Client: The target is an electron transfer flavoprotein subunit alpha/FixB family protein from Bacteroidota.

Target sequence: MSVLIFIDHADGQVKKASLEALSYGAKVAAQLGTEAYGFVLGTVSDDLVALGKYGVSKIHQVSNEALNQLDAQVYAGATASLVESTGATVVIFPNNLVGKAVAPRVSARLKAGLVSGATGLPETGDGFVVKKAVFSGKATAKIKIDTAVKLITLNPNAYPVTEIGGSSAEIVEAGVSLQAPAIKVTRSTAATGELLLTEAEIVVSGGRGLKGPENWQLYLQG

Starting minibinder: GDDDDVDEYEATIIGYDPEKREIFIKAKFADDEDPDNPALTILLEIEPGVKVPPDLKKLVKAFLAQ

Here is the predicted structure of the unmutated complex.
């Protein structure tokens, strides 16, 4: 059991959105009574050891060259492999371009429930409940993630960068086999078919047989 | 396509409390054949004095017409 936090970087430098996600994930791990681990896909020139001051005890780095450019499928595969090897039960991405592209694919691979756009810490007293604003702030969704592995993307500025001081992260190279003999990843486009609405992640469906609102008890049985 | 890479949820309204302005939804992965295996259980709370968005009303009405 652990919390796994994606560390995004550009030009080898860790992004502020990931410092927020690390701080958030460390607090989630403390709340669950477990450890927070970071993970980095590709080559980073920043001092990863120093990220331990945000509350992560370990950072898994996957240095494979195929990860030096964003490919949402390759990133999702590496993430899923790390979830399996670390026993992670919570995976956190920043809700930026990379997180928006990769997290849904991790969700599909692991059949892990995803809440994108979290605005605060989960409630963990009865299940794992994440809040987000929906419908342009006109409604609040409280979303219990019912799956064993839980996925969250954290909105920018939703949690302050928080240093706990004094800690160093252990950096561990993770072995993830991303290259089959016939597989080369040269380029990827973010998910493009239907636009994902940030406020609505749900396709609502129904059938015949329900009555009007005055008889809603019958619909609940239904 | 890219749609093959990302699951969609299939959601069912399982409760509606007009007094509290609460809508209860279970969502499962759309390709999951088990109707009782939700991925997410959702409570929508609409603030007092706020009109329900037209898109939400349409979705609730569609489910209630089953």
């Amino acid at each position: 059991m652990s919390v796994l936090i994606f560390i995004d970087h550009a030009d080898g430098q860790v992004k502020k959105a990931s410092l927020e996600a690390l701080s958030y994930g460390a607090k989630v791990a403390a709340q669950l009574g477990t450890e927070a681990y970071g993970f980095v896909l590709g080559t980073v020139s920043d001092d990863l050891v120093a990220l331990g001051k945000y509350g992560v005890s370990k950072i898994h780095q996957v240095s494979n060259e195929a990860l030096n450019q964003l490919d949402a499928q390759v990133y999702a595969g590496a993430t899923a492999s790390l979830v399996e090897s670390t026993g992670a039960t919570v995976v956190i991405f920043p809700n930026n371009l990379v997180g928006k592209a990769v997290a849904p694919r991790v969700s599909a691979r692991l059949k892990a429930g995803l809440v994108s756009g979290a605005t605060g810490l989960p409630e963990t007293g009865d299940g794992f409940v994440v809040k987000k604003a929906v419908f342009s702030g006109k409604a609040t969704a409280k979303i219990k993630i019912d799956t064993a592995v839980k996925l969250i993307t954290l909105n920018p500025n939703a949690y302050p960068v928080t240093e706990i001081g004094g800690s160093s992260a252990e950096i561990v190279e993770a072995g993830v086999s991303l290259q089959a003999p016939a597989i080369k990843v040269t380029r990827s486009t973010a998910a493009t078919g239907e636009l994902l609405l940030t406020e609505a992640e749900i396709v609502v469906s129904g059938g015949r047989g329900l009555k009007g609102p005055e008889n809603w008890q019958l619909y609940l049985q239904g | 396509g890219d749609d093959d890479d990302v699951d969609e949820y299939e959601a069912t309204i399982i409760g509606y409390d007009p007094e509290k302005r609460e809508i209860f939804i279970k969502a499962k992965f759309a390709d999951d054949e088990d109707p009782d295996n939700p991925a997410l259980t959702i409570l929508l709370e609409i603030e007092p004095g706020v009109k329900v968005p037209p898109d939400l009303k349409k979705l609730v009405k569609a489910f209630l017409a089953q």

Consultant: All structures and binding outcomes here come from computation rather than measurement.

Client: How does changing the binder's Ala39 to Glu and Ile46 to Arg alter recognition?

Consultant: Predicted recognition worsens greatly against the starting design, our reference. There, both sit in strand 3: Ala39 pairs backbones with target Asp146, and Ile46 grazes target Lys138 and Ala139. The variant cannot be placed reliably, leaving the cause unclear.

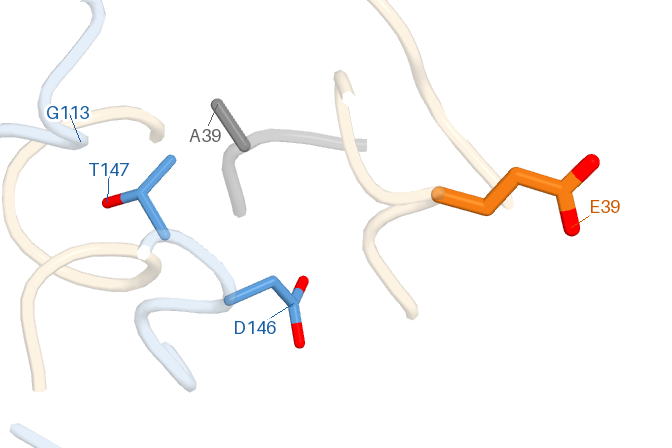
Ala39 to Glu on the reference pose near target Gly113, Asp146 and Thr147, with the old side chain gray, the new orange and target residues blue. Dashes in these pictures mark polar contacts in a single prediction; the text counts only contacts that most of the models share.

Client: How does Ile42 to Gln with Glu45 to His fare?

Consultant: It is predicted to fare far worse, with no dependable pose. In the reference, Ile42 rests against target Ile143, and Glu45 forms a salt bridge with target Lys142. Losing hydrophobic packing could matter, but neither substitution is isolated.

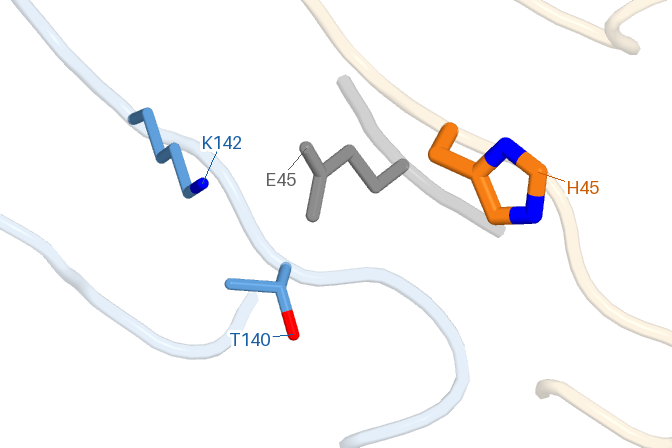
Glu45 to His on the reference pose, near target Thr140 and Lys142.

Client: After Ala39 to Leu and Ile46 to Lys, does binding go down?

Consultant: Yes, predicted binding drops sharply, again without a trustworthy pose. Both variants at these positions put a positive charge near target Lys138, so repulsion is plausible, though position 39 may contribute.

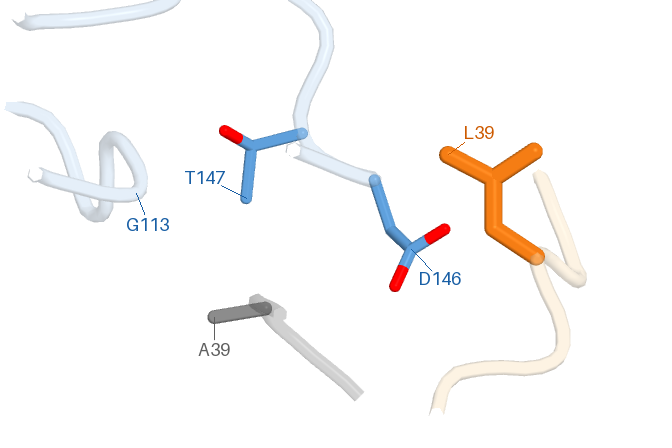
Ala39 to Leu on the reference pose, near target Asp146 and Thr147.

Client: What do Glu45 to Arg and Leu64 to Arg do to recognition?

Consultant: Modelled recognition is essentially unchanged. Arg45 keeps the backbone pairing with target Thr140 but loses the packing and salt bridge with target Lys142, suggesting those are dispensable. Position 64, in the binder's helix, makes no lasting contact either way.

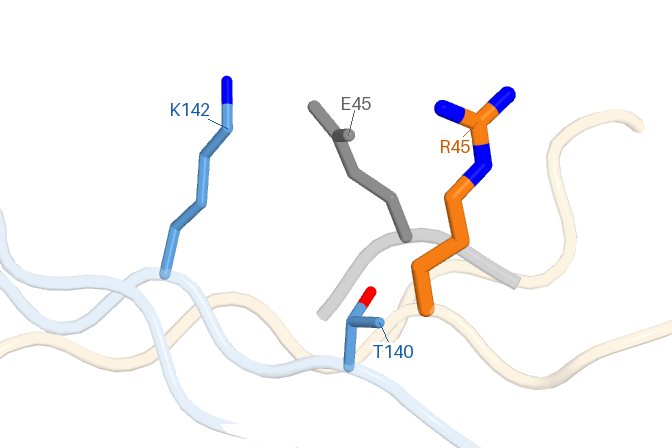
Glu45 to Arg beside target Thr140 and Lys142.

Client: How does Thr41 to Phe with Glu45 to Asp compare?

Consultant: It fares far worse in the prediction, and its placement is uncertain. Thr41, in strand 3, hydrogen-bonds to target Lys144 and Asp146. Phenylalanine replaces its small polar side chain with a bulky ring, which may disturb that pairing, although the shorter Asp45 could share the blame.

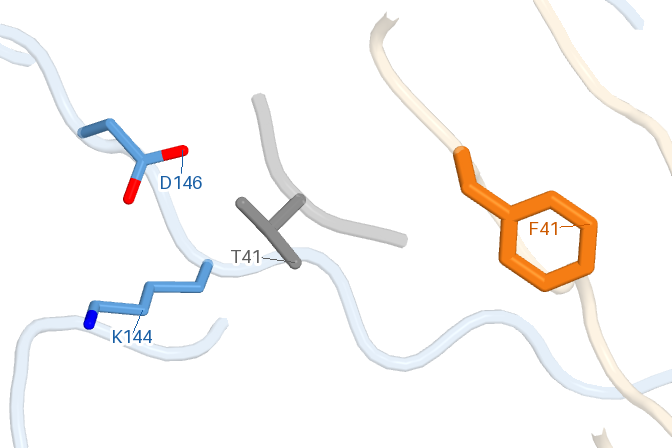
Thr41 to Phe on the reference pose, near target Lys144 and Asp146.

Client: Does binding fall with Leu43 to Tyr and Phe63 to Trp?

Consultant: No, predicted binding stays level. Tyr43 retains leucine's backbone pairing and packing with target Lys142. In the helix, Trp63 settles against target Val134, Phe135 and Ala141, whereas Phe63 hardly reached the target. Losses elsewhere, including binder Glu45's salt bridge, may offset this.

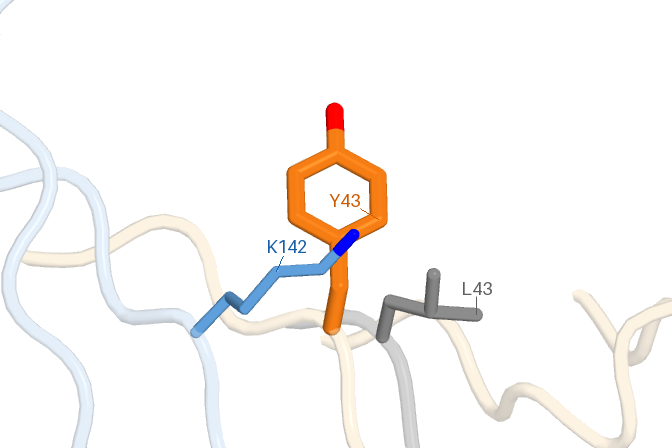
Leu43 to Tyr beside target Lys142.

Client: How do Phe63 to Tyr and Gln66 to Lys affect recognition?

Consultant: Computed recognition is about the same. Neither new residue holds a steady contact, so Gln66's hydrogen bond to the backbone of target Gly207 appears expendable.

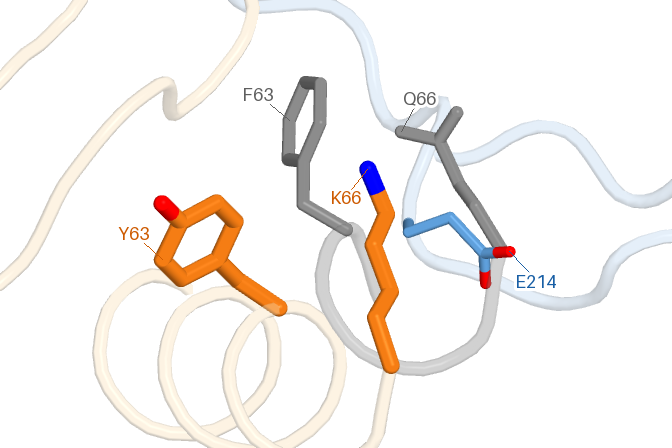
Gln66 to Lys and Phe63 to Tyr with target Glu214, the old binder overlaid on the new pose.

Client: How does Ala11 to Leu with Glu47 to Lys fare?

Consultant: It is predicted to fare better and becomes the reference. In strand 1, Leu11 loses alanine's backbone pairing with target Val203 and Ser205. Loop residue 47, previously barely engaged, now packs against target Gly137 and Lys138 and hydrogen-bonds to their backbones. This may extend strand 3's pairing, but the substitutions came together and the pose shifts.

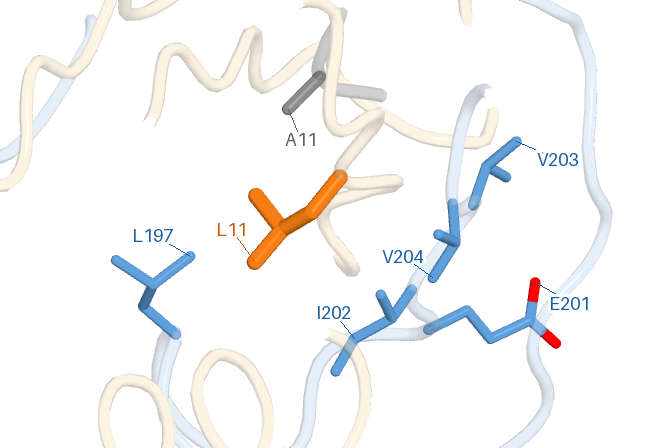
Ala11 to Leu near target Glu201, Val203 and Val204.

Client: With Asp5 to Trp and Ala39 to Tyr, does binding decline?

Consultant: Yes, predicted binding declines steeply. Loop residue 5 trades packing with target Gln73 and Arg105, and a salt bridge to the latter, for contact with target Pro104. Tyr39 keeps its backbone pairing and adds packing against target Thr147. Lost charge pairing or added bulk could be responsible.

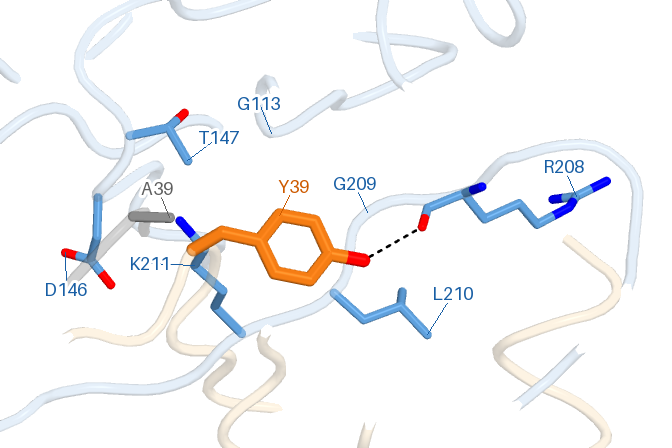
Ala39 to Tyr near target Gly113, Asp146 and Thr147.

Client: How do Gly15 to Trp and Gln66 to Leu alter recognition?

Consultant: Predicted recognition hardly changes. Trp15, in strand 1, reaches target Lys211 and Leu220, where glycine offered little. Leu66 gives up the contacts that Gln66 makes with target Val134 and Phe135 in this reference. Gain and loss may cancel.

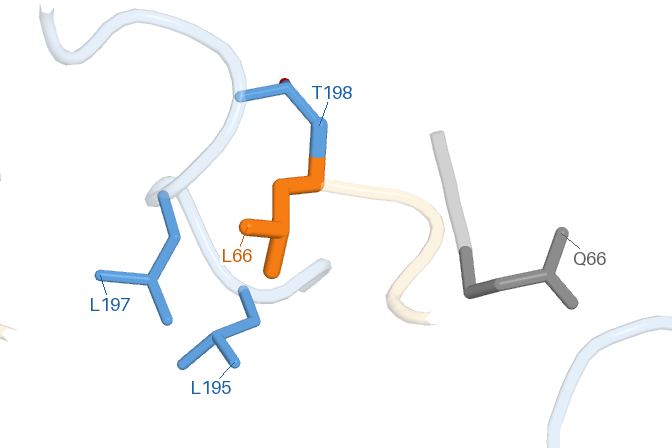
Gln66 to Leu with target Leu195, Leu197 and Thr198, the old binder overlaid on the new pose.

Client: How does Tyr9 to Trp with Leu56 to Gly compare?

Consultant: It fares worse in the model. Strand 1 loses Tyr9's hydrogen bond to the backbone of target Leu114, and Trp9 only skims the surface. Position 56 has no stable contact before or after, but glycine could loosen the binder's helix.

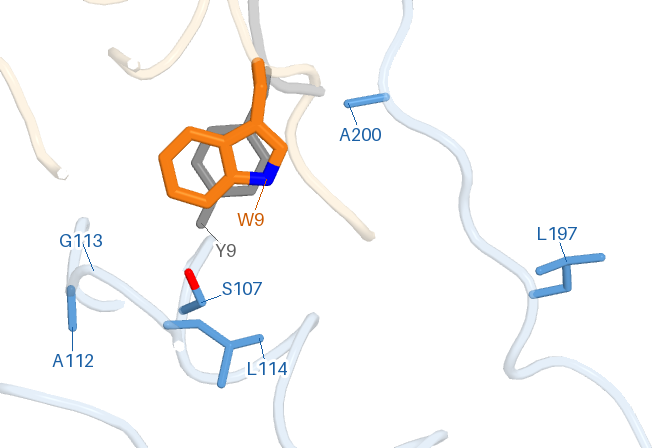
Tyr9 to Trp near target Ser107, Gly113 and Leu114.

Client: Does binding drop after Tyr9 to Phe and Leu40 to Gln?

Consultant: Yes, computed binding drops greatly. Phe9 lacks the hydroxyl and loses the bond to target Leu114. Gln40 bonds to that backbone instead and still touches target Gly113 and Ile143, but loses leucine's contact with target Ile145. A polar amide probably suits this hydrophobic patch poorly.

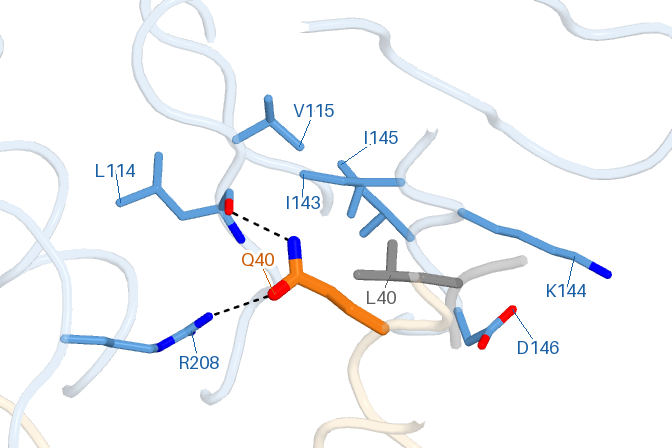
Leu40 to Gln near target Leu114, Ile143 and Ile145.

Client: What happens to recognition with Asp7 to Ala and Leu11 to Tyr?

Consultant: Predicted recognition improves, making this the reference. Loop residue 7 gives up its salt bridge with target Lys111, but gains a backbone hydrogen bond with target Pro104 and packs against target Ser107 as well as Ala108. A small side chain may fit closer to this target helix. Tyr11, like leucine, makes only glancing contact, though its contribution cannot be separated.

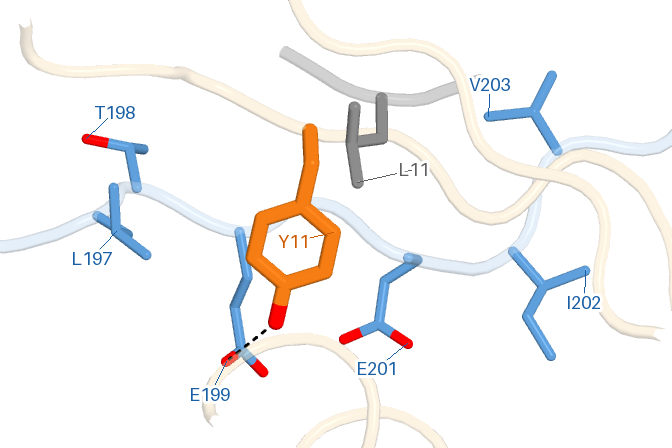
Leu11 to Tyr near target Thr198, Glu199 and Glu201.

Client: How does Tyr11 to His with Phe63 to Leu fare?

Consultant: It is predicted to fare better and becomes the reference. His11 loses even tyrosine's light touch. Leu63 keeps the packing against target Val134 and Phe135 that Phe63 had in the preceding reference, but loses target Ala141. The contacts do not explain the gain.

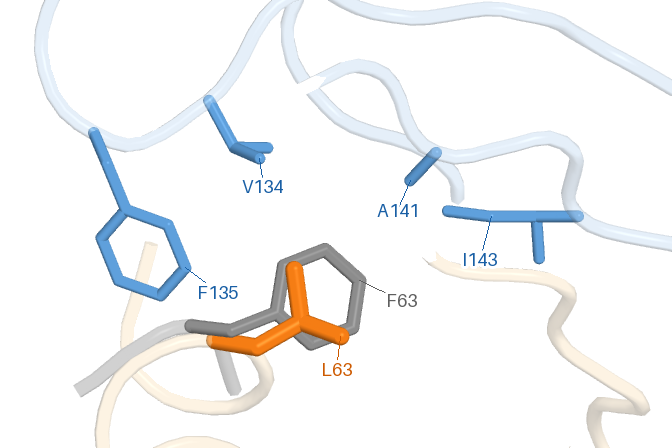
Phe63 to Leu near target Val134, Phe135 and Ala141.

Client: After Asp3 to Trp and Ala39 to Thr, does binding go down?

Consultant: Yes, it is expected to go down. Loop residue 3, previously unengaged, just brushes target Arg105, while Thr39 keeps its backbone pairing and adds target Thr147. The shifted pose separates binder Lys47 from target Gly137 and binder Leu59 from target Phe135, which may outweigh the gains.

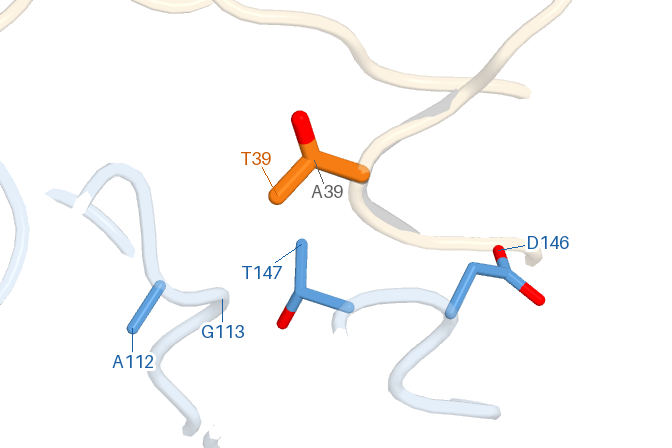
Ala39 to Thr near target Asp146 and Thr147, the old binder overlaid on the new pose.

Client: How do Phe29 to Asn and Pro38 to Ile alter recognition?

Consultant: Modelled recognition worsens. In strand 2, Phe29 covers target Lys111 and Ala112, while the smaller Asn29 reaches only the lysine. Position 38 stays marginal beside target Asp146. Reduced packing or a floppier loop without proline could explain it.

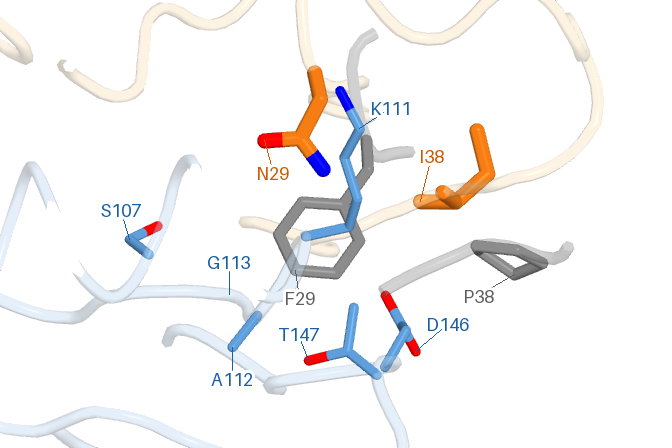
Phe29 to Asn and Pro38 to Ile near target Lys111, Ala112 and Asp146.

Client: How does Ala39 to Ile with Lys47 to Gln compare?

Consultant: It fares about equally in the prediction, so the reference stays. Ile39 keeps its backbone pairing and adds packing against target Gly113 and Thr147. Gln47 loses target Gly137 but retains backbone pairing and packing with target Lys138, suggesting that positive charge there is not essential.

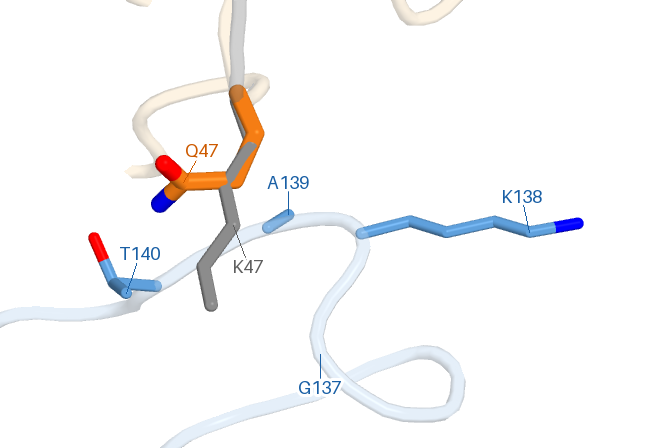
Lys47 to Gln near target Gly137 and Lys138, the old binder overlaid on the new pose.

Client: Which design is best overall?

Consultant: The one carrying Asp7 to Ala, Ala11 to His, Glu47 to Lys and Phe63 to Leu. It is predicted to bind far better than the start, with a confidently modelled interface.

Final sequence: GDDDDVAEYEHTIIGYDPEKREIFIKAKFADDEDPDNPALTILLEIKPGVKVPPDLKKLVKALLAQ

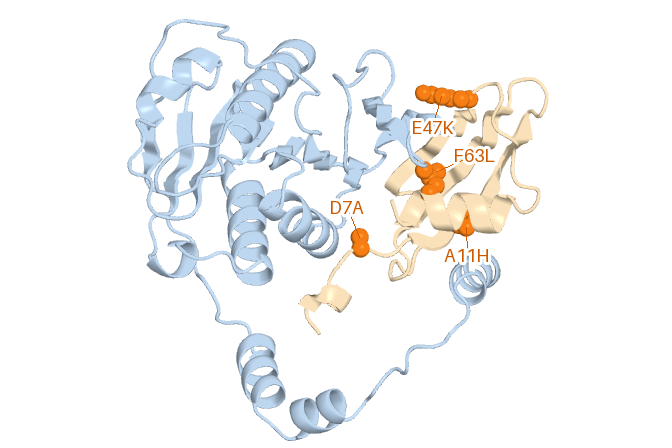
The final complex, with the target pale blue, the binder pale orange and side chains differing from the start as orange spheres.

Client: What does this target want from a binder?

Consultant: The predictions favor backbone pairing from binder positions 39, 41, 43, 45 and 47 to target Asp146, Lys144, Lys142, Thr140 and Lys138, respectively. Along that stretch they favor hydrophobic Leu40 and Ile42 against target Ile143, small polar Thr41, and lysine or perhaps glutamine at 47. Positions 43 and 45 tolerate some variety.

Around it, they favor a small residue at binder position 7, Phe29 against target Lys111 and Ala112, and a hydrophobic helix face, with Leu59, Ala62 and Leu63 meeting target Phe135. Position 11 needs no direct contact.

They disfavor variants with polar residues at binder positions 29, 40 or 42, positive charge at 46, large rings at 5 or 41, or glycine at 56. Because every substitution came paired with another, these preferences remain inferences.